The target was a lipoprotein from the bacterial family Alteromonadaceae, possibly a single domain of the full protein. The site was a largely helical surface, with many acidic side chains, a few lysines and a stretch of uncharged polar residues.

Target sequence: MNKKLLITAVLTSAFLMACSKPNPIHEAMESMGDTYKSLKQAETVADKQQLIAQLEEHVLFAKQQKVKAEDQANYDEGMEKLLGEIQAIKLALSQGNIENIKPQLKALHDIEEEYHELLGVEEH

The starting minibinder, 65 residues long, laid two helices against this site: MSPEEKAAEKARLLAMIRGLSAQAIRLRAQLRAAGQDSERQKRLIDAIEDVSDQFDEARFQRRGL

Structure prediction before any mutation:
């Protein structure tokens, strides 16, 4: 085999081979979704604080990624909106204002869905 | 519906989705500012839920086109 084994020869062109392999954005989105599900199920403030910090990490990693140039501004805007809501949740948890967390958690999901529609992402 | 009509309706629904998202952001900011005013908190939570329902409905319609 020759240049078509580029998929298997990997190291310098991994992002180009990602068309059939996991890519950083897809992995970040999946990690964000999993962390969000855990966050909804968390029962204590301490567990929520740990999970919101994990979510922030995933969003910051996702924010570093390049998308199509025509989509980059909207992608960045979506990540900034997510970070803004994450900061609001972190503040609410630190202040013991937990009675209103549910709308803020829903906001994370709605922001993701808004930018899914805006960017035209098909799966997920 | 023609491809042009479908594209126009998708664009209209997207604008609605964006407007509802912006409205929800403003309502959540008001909820954070409400302090311990339980009557205002309840009104704001109800308004946020209504906006969220409209957001979900608009997305559902758009995905069906």
């Amino acid at each position: 085999m020759n240049k078509k084994l580029l998929i298997t020869a990997v190291l310098t062109s991994a992002f180009l081979m990602a068309c059939s392999k996991p890519n950083p954005i897809h992995e970040a989105m999946e990690s964000m979704g999993d962390t969000y599900k855990s966050l909804k199920q968390a029962e204590t403030v301490a567990d929520k604080q740990q999970l919101i910090a994990q979510l922030e990490e995933h969003v910051l990693f996702a924010k570093q990624q390049k998308v199509k140039a025509e989509d980059q501004a909207n992608y960045d805007e979506g990540m900034e909106k997510l970070l803004g809501e994450i900061q609001a949740i972190k503040l609410a948890l630190s202040q013991g204002n937990i009675e209103n967390i549910k709308p803020q958690l829903k906001a994370l999901h709605d922001i993701e869905e808004e930018y899914h529609e805006l960017l035209g992402v098909e799966e997920h | 519906m023609s491809p042009e009509e479908k594209a126009a309706e998708k664009a209209r629904l997207l604008a609605m989705i964006r407007g509802l998202s912006a409205q929800a952001i403003r309502l959540r900011a008001q909820l954070r500012a409400a302090g311990q005013d339980s009557e205002r908190q309840k009104r704001l939570i109800d308004a946020i839920e209504d906006v969220s329902d409209q957001f979900d409905e608009a997305r559902f319609q758009r995905r069906g086109l």

Every structure and every statement about binding here came from computation, with nothing measured. Each step mutated the current lead, initially the starting design, and was compared with it. Residues numbered up to 65 belong to the binder, and higher numbers to the target.

## Step 1: Arg28

The first mutation put aspartate in place of Arg28, which formed a salt bridge from the first helix to target Glu85 and rested against Ala107. The variant was predicted to bind far more weakly, and no reliable complex emerged. A short, negative side chain probably could neither reach nor complement Glu85.

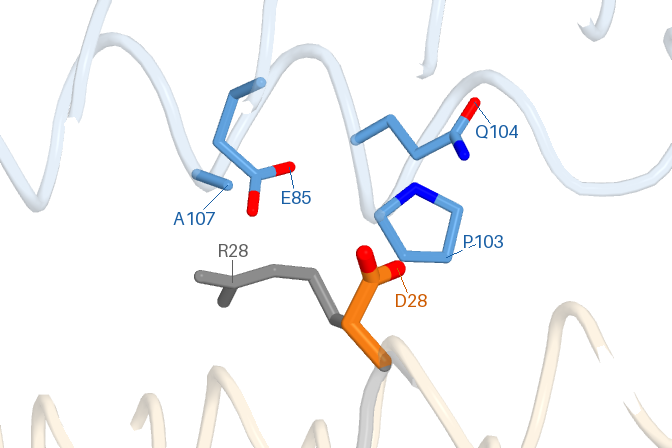
Aspartate at 28, laid onto the earlier pose near Glu85 and Ala107, with the old side chain gray, the new one orange and target residues blue. Dashes in these pictures mark polar contacts in a single prediction; some don't hold up in repeat predictions, and the text doesn't count them.

## Step 2: Arg28 and Asp56

Histidine in place of Arg28, the partner of Glu85, came with glutamate in place of Asp56, which paired with target Lys106 from the second helix. Predicted binding was much weaker, with no dependable placement. Histidine, shorter than arginine and mostly neutral, may have failed to hold Glu85, though the two mutations could not be separated.

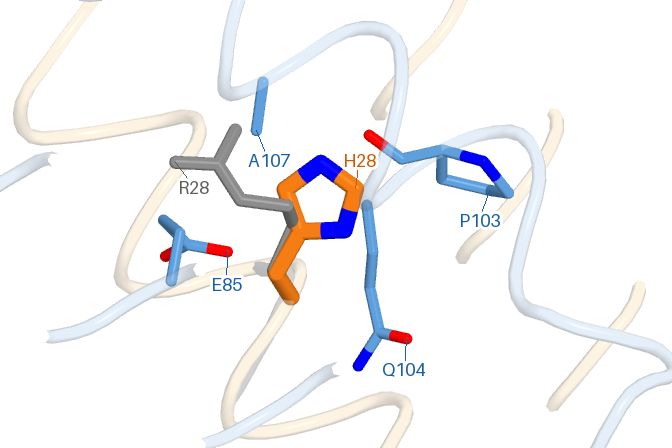
Histidine at 28, laid onto the earlier pose near Glu85 and Ala107.

## Step 3: Leu14 and Arg62

Tryptophan went in place of Leu14, which lay against target Glu117 and Leu118, and glutamine in place of Arg62, which formed a salt bridge to Glu117. The pair was predicted to bind far more weakly, and its position was uncertain. Crowding by the large ring or loss of the charge could have been responsible.

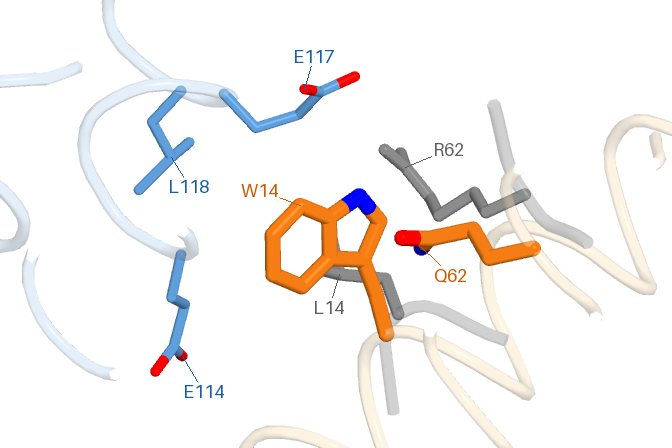
Tryptophan at 14 and glutamine at 62, with Glu114, Glu117 and Leu118.

## Step 4: Arg28 and Leu31

Glutamate in place of Arg28, the residue bridging to Glu85, accompanied valine in place of Leu31, which touched target Asn100. The models indicated much weaker binding and no trustworthy pose. Charge reversal opposite Glu85 was a likely cause, leaving the effect of valine unknown.

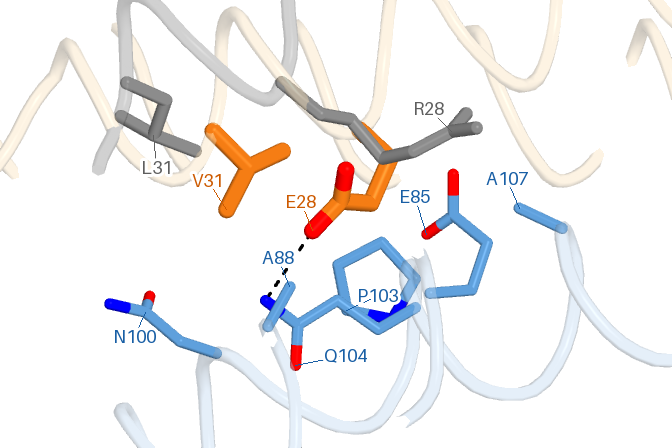
Glutamate at 28 and valine at 31, near Glu85, Asn100 and Ala107.

## Step 5: Arg62

Phenylalanine in place of Arg62 changed only that partner of target Glu117. The variant was predicted to bind much more weakly and could not be placed reliably. An aromatic ring cannot form a salt bridge, so this pairing probably mattered.

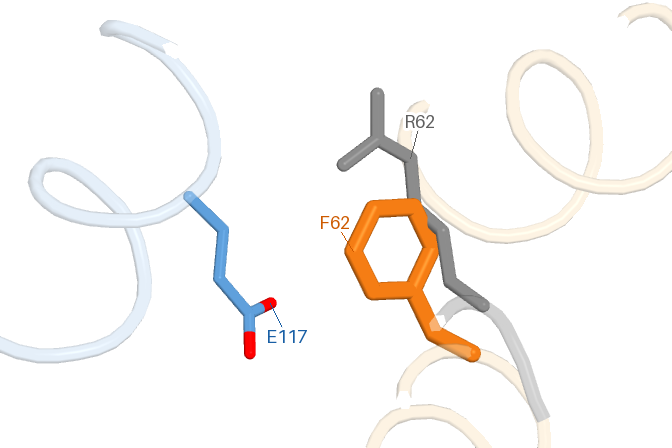
Phenylalanine at 62, with Glu117.

## Step 6: Leu14 and Arg62

This step put phenylalanine in place of Leu14, beside Glu117 and Leu118, and threonine in place of Arg62, the partner of Glu117. Predicted binding fell steeply, and the pose was unresolved. Every replacement of Arg62 had removed its charge, which could explain all these losses without implicating position 14.

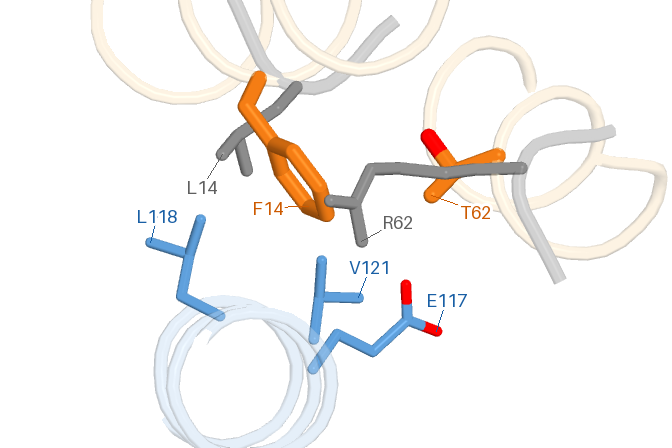
Phenylalanine at 14 and threonine at 62, with Glu117, Leu118 and Val121.

## Step 7: Ala22 and Ile25

In the first helix, glutamine went in place of Ala22, which had no lasting target contact, and glutamate in place of Ile25, which grazed target Lys81. The variant was predicted to bind more tightly and became the current lead. Gln22 stayed clear of the target, and Glu25 still only brushed Lys81. Attraction to the lysine was plausible, but the contacts did not establish it.

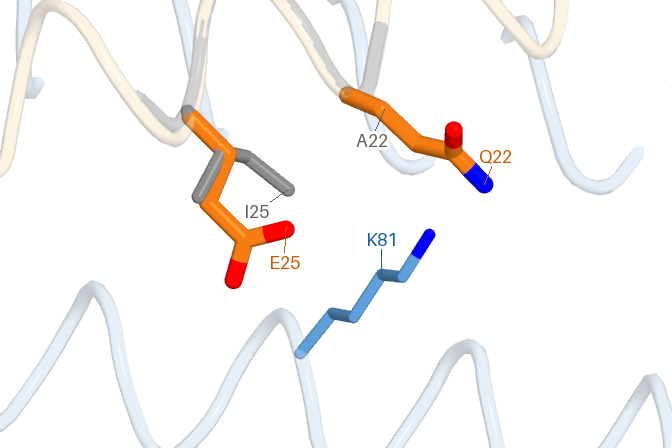
Glutamate at 25 and glutamine at 22, with Lys81.

## Step 8: Arg32 and Asp56

Alanine went in place of Arg32, which leaned on target Ala88, and asparagine in place of Asp56, which paired with Lys106 but lay near the like-charged Asp110. Predicted binding was about the same, so the lead stood. Ala32 grazed Asn100, while Asn56 only skimmed Lys106 and Asp110. Relief of repulsion may have offset the lost salt bridge.

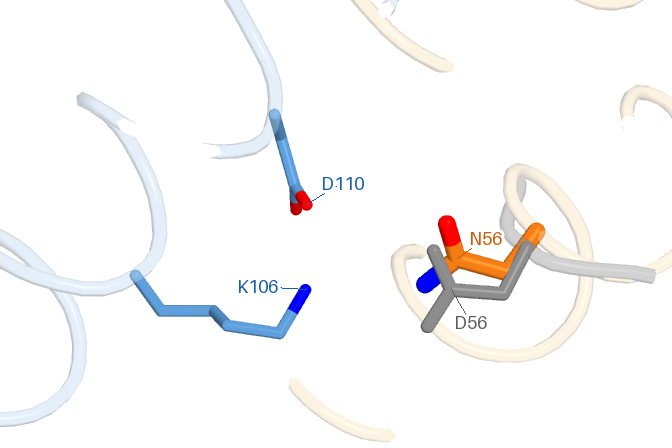
Asparagine at 56, with Lys106 and Asp110.

## Step 9: Ser21 and Arg28

Aspartate in place of Ser21, which hydrogen-bonded to target Glu114, was combined with glutamate in place of Arg28, still against Glu85 and Ala107. The design was predicted to bind far more weakly, with no credible pose. Each mutation introduced an acid opposite an acid, so either could have caused repulsion.

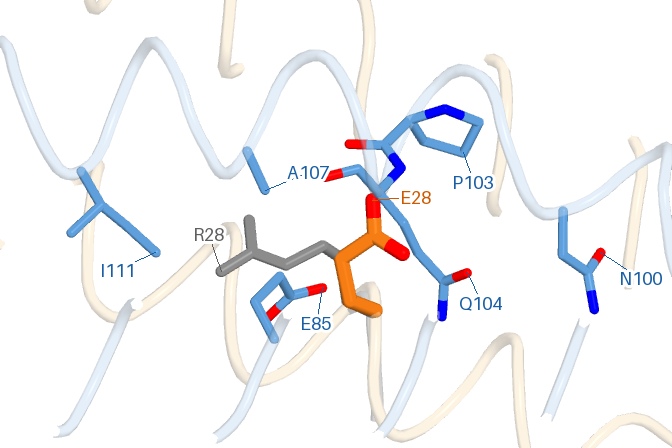
Glutamate at 28, laid onto the earlier pose near Glu85, Ala107 and Ile111.

## Step 10: Arg18 and Glu25

Lysine went in place of Arg18, which bridged target Glu77 and Glu114 and touched Leu118, and proline in place of Glu25, at the edge of Lys81. Much weaker binding was predicted, and the complex was ill defined. Lysine may have been unable to span both acids, or proline may have disrupted the first helix.

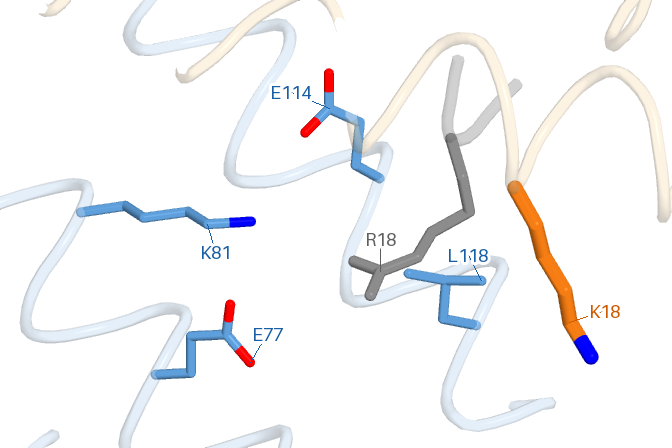
Lysine at 18, with Glu77, Lys81, Glu114 and Leu118.

## Step 11: Ala24 and Ala58

Glycine in place of Ala24 and valine in place of Ala58 altered one residue in each helix, neither in steady contact with the target. This design was predicted to bind more tightly and took over as the current lead. Neither new residue engaged the target. Elsewhere, Gln36 gained a hydrogen bond to Asn97, while Ile48 left Pro103 and Arg59 lost its salt bridge to Glu117. The helices may have settled slightly differently.

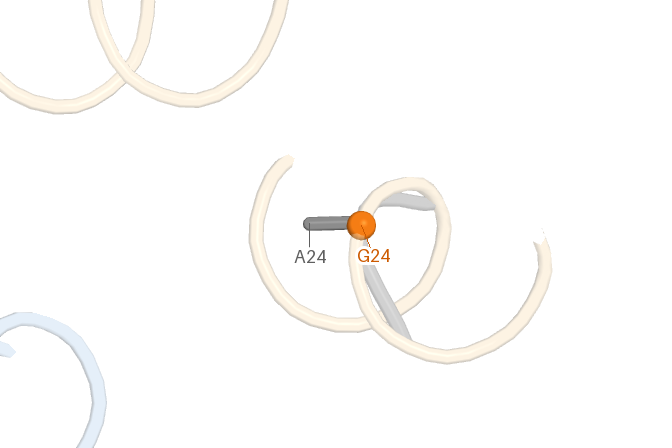
Glycine at 24, with no target residue near enough to draw.

## Step 12: Phe60

Histidine went in place of Phe60, a second-helix residue without regular target contact. Predicted binding was essentially unchanged, and the mutation was not kept. Histidine also stayed off the target, which probably explained the tolerance.

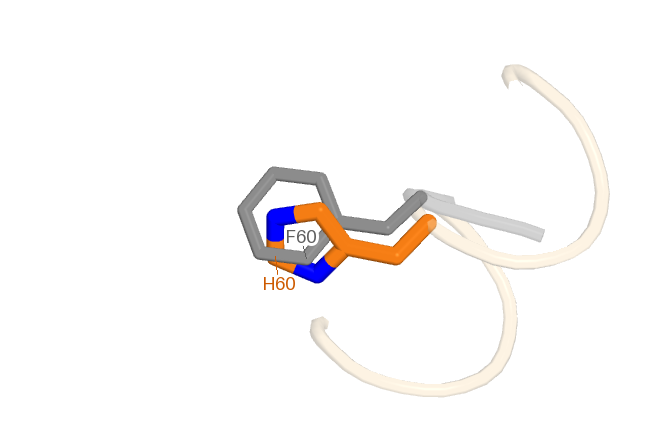
Histidine at 60, with no target residue within drawing range.

## Step 13: Glu39

Proline went in place of Glu39, early in the second helix and without steady target contact. The variant was predicted to bind more tightly and became the current lead. Pro39 made no lasting contact itself, but Gln41 gained a hydrogen bond to target Asn97. Gln36, in the loop, now rested against Asn97 and hydrogen-bonded to the backbone of Gly96 instead. Proline often suits a helix's first turn and may have steadied this region.

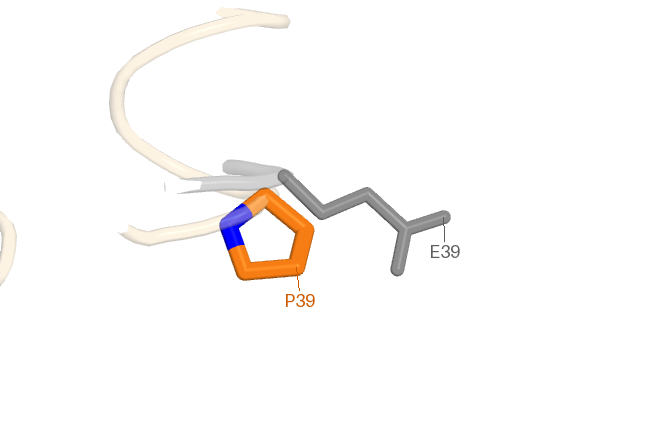
Proline at 39, with no target residue close enough to show.

## Step 14: Ile17 and Asp37

Methionine went in place of Ile17, which by then only grazed Glu114 and Glu117, and glutamate in place of Asp37, a loop residue brushing target Glu99. The prediction hardly changed, and the lead was retained. Met17 settled against Glu117 and Glu37 made no steady contact, while Arg18 lost a hydrogen bond to Tyr115 and Arg59 its packing against Glu117. Gains and losses may have cancelled.

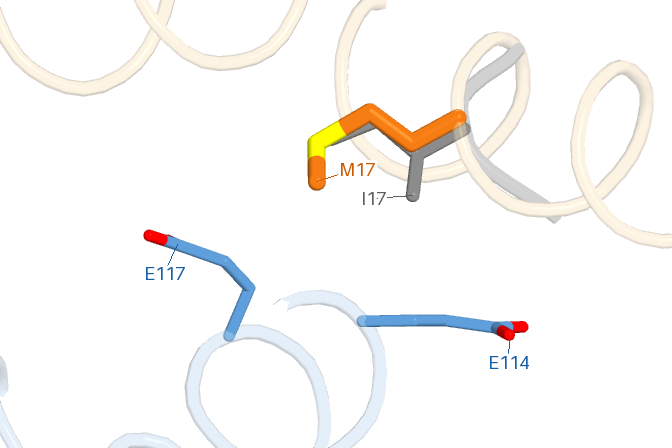
Methionine at 17, with Glu114 and Glu117.

## Step 15: Arg59

Lysine went in place of Arg59, which lay along target Glu113 and Glu117 and formed a salt bridge to Glu113. The variant was predicted to bind about as tightly and was not adopted. Lysine preserved all these contacts, suggesting that either long, positive side chain could serve.

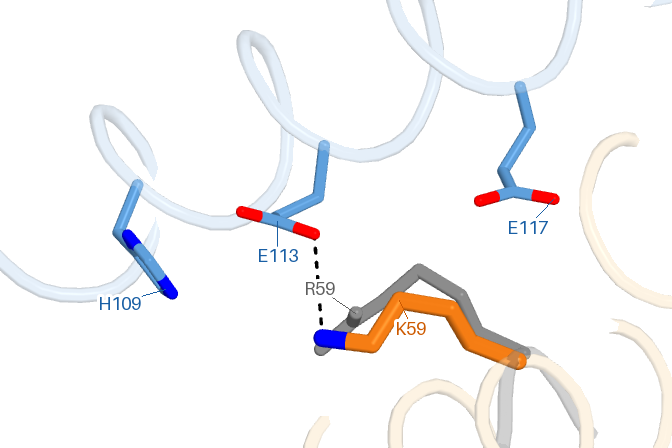
Lysine at 59, with His109, Glu113 and Glu117.

## Step 16: Phe55 and Arg59

Lysine in place of Phe55, which covered target Asp110, Glu113 and Glu114, came with glutamine in place of Arg59, the partner of Glu113. The result was predicted to bind far more weakly. Lys55 formed a salt bridge to Asp110 but left both glutamates, and Gln59 merely brushed Glu117. Glu25 gained a salt bridge to Lys81, while Leu14 and Arg18 lost some packing. The new charge pairs apparently could not repay these losses.

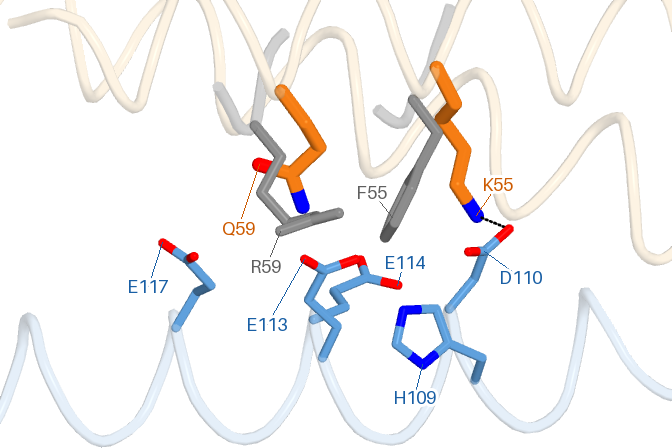
Lysine at 55 and glutamine at 59, with Asp110, Glu113, Glu114 and Glu117.

## Step 17: Leu31 and Phe55

Methionine went in place of Leu31, beside Asn100, and valine in place of Phe55, across Asp110, Glu113 and Glu114. Weaker binding was predicted. Met31 added contact with target Gln104, to which Arg32 also hydrogen-bonded, but Val55 scarcely reached Asp110. Gln41 lost its hydrogen bonds to Asn97 and Asn100, and Arg59 switched its salt bridge from Glu113 to Glu117. Losing the broad ring probably contributed, although it was never changed alone.

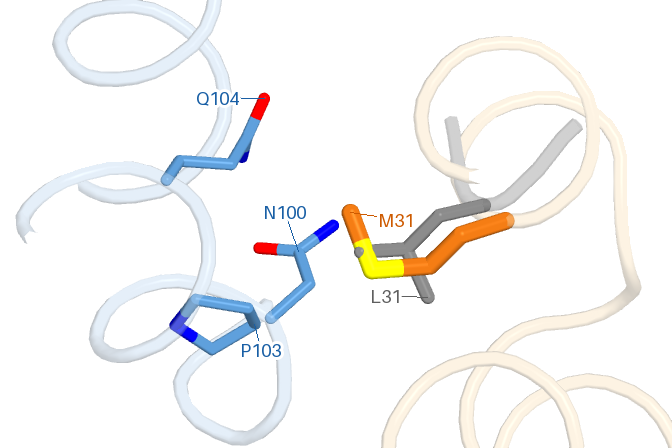
Methionine at 31, with Asn100, Pro103 and Gln104.

## Step 18: Glu49

Valine went in place of Glu49, which had no persistent target contact from the second helix. Predicted binding stayed level, as did the lead. Valine was likewise uninvolved, suggesting little role for this position in recognition.

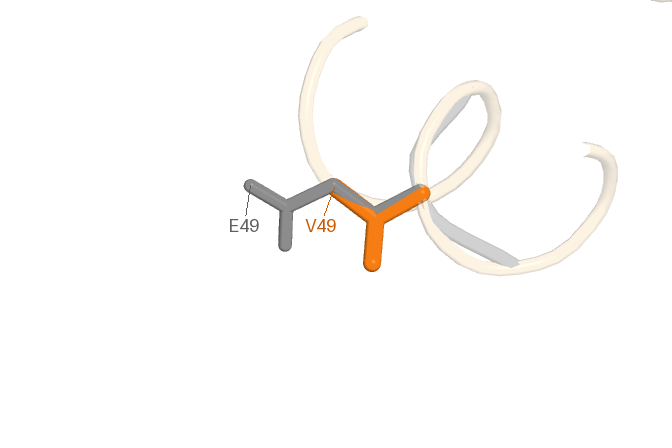
Valine at 49, with the old binder laid onto the new pose and no target residue near enough to draw.

## Step 19: Ser21 and Arg28

Arginine went in place of Ser21, which touched and hydrogen-bonded to Glu114, and lysine in place of Arg28, against Glu85 and Ala107. The variant was predicted to bind much more weakly and had no reliable pose. Although both charges suited the acidic surface, arginine may have been too large at 21, or lysine an inadequate substitute at 28.

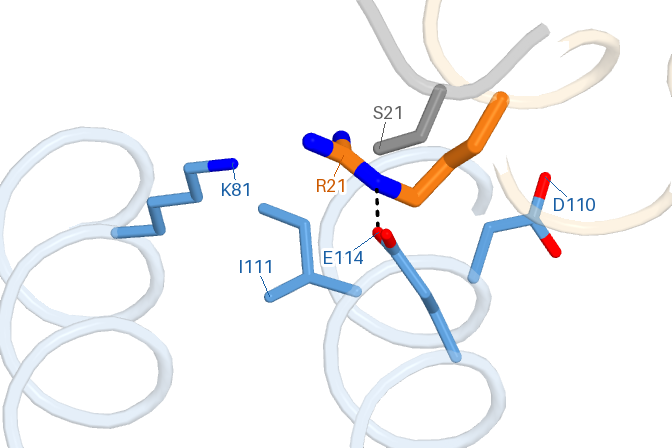
Arginine at 21, with Lys81, Asp110, Ile111 and Glu114.

## What the target favored

The best design came from step 13 and carried Gln22, Gly24, Glu25, Pro39 and Val58. It had a confidently modelled interface and was predicted to bind far more tightly than the start.

Final sequence: MSPEEKAAEKARLLAMIRGLSQQGERLRAQLRAAGQDSPRQKRLIDAIEDVSDQFDEVRFQRRGL

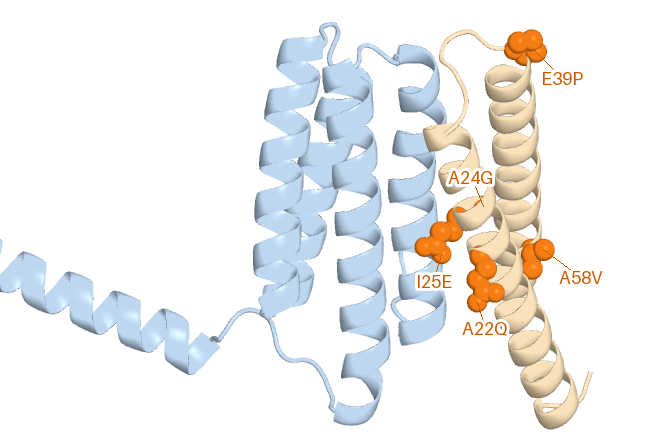
The final complex, with the target pale blue, the binder pale orange and side chains that differ from the start as orange spheres.

The predictions favored long, positive side chains facing the target's acids. The clearest cases, each supported by a single mutation, were Arg28 at Glu85 and Arg62 at Glu117. Position 59 accepted arginine or lysine opposite Glu113. Evidence from paired mutations also favored keeping Arg18 between Glu77 and Glu114, a small hydrogen-bonding serine at 21, and the broad ring of Phe55. Leu14 and Leu31 supplied packing, though neither was tested alone.

The predicted gains came from positions with little or no target contact, including a proline early in the second helix that accompanied hydrogen bonds from Gln36 and Gln41 to target Gly96 and Asn97. The predictions thus favored preserving the contacting residues and adjusting their surroundings, while avoiding acids opposite Glu85 or Glu114, uncharged residues at 62, and the loss of the ring at 55.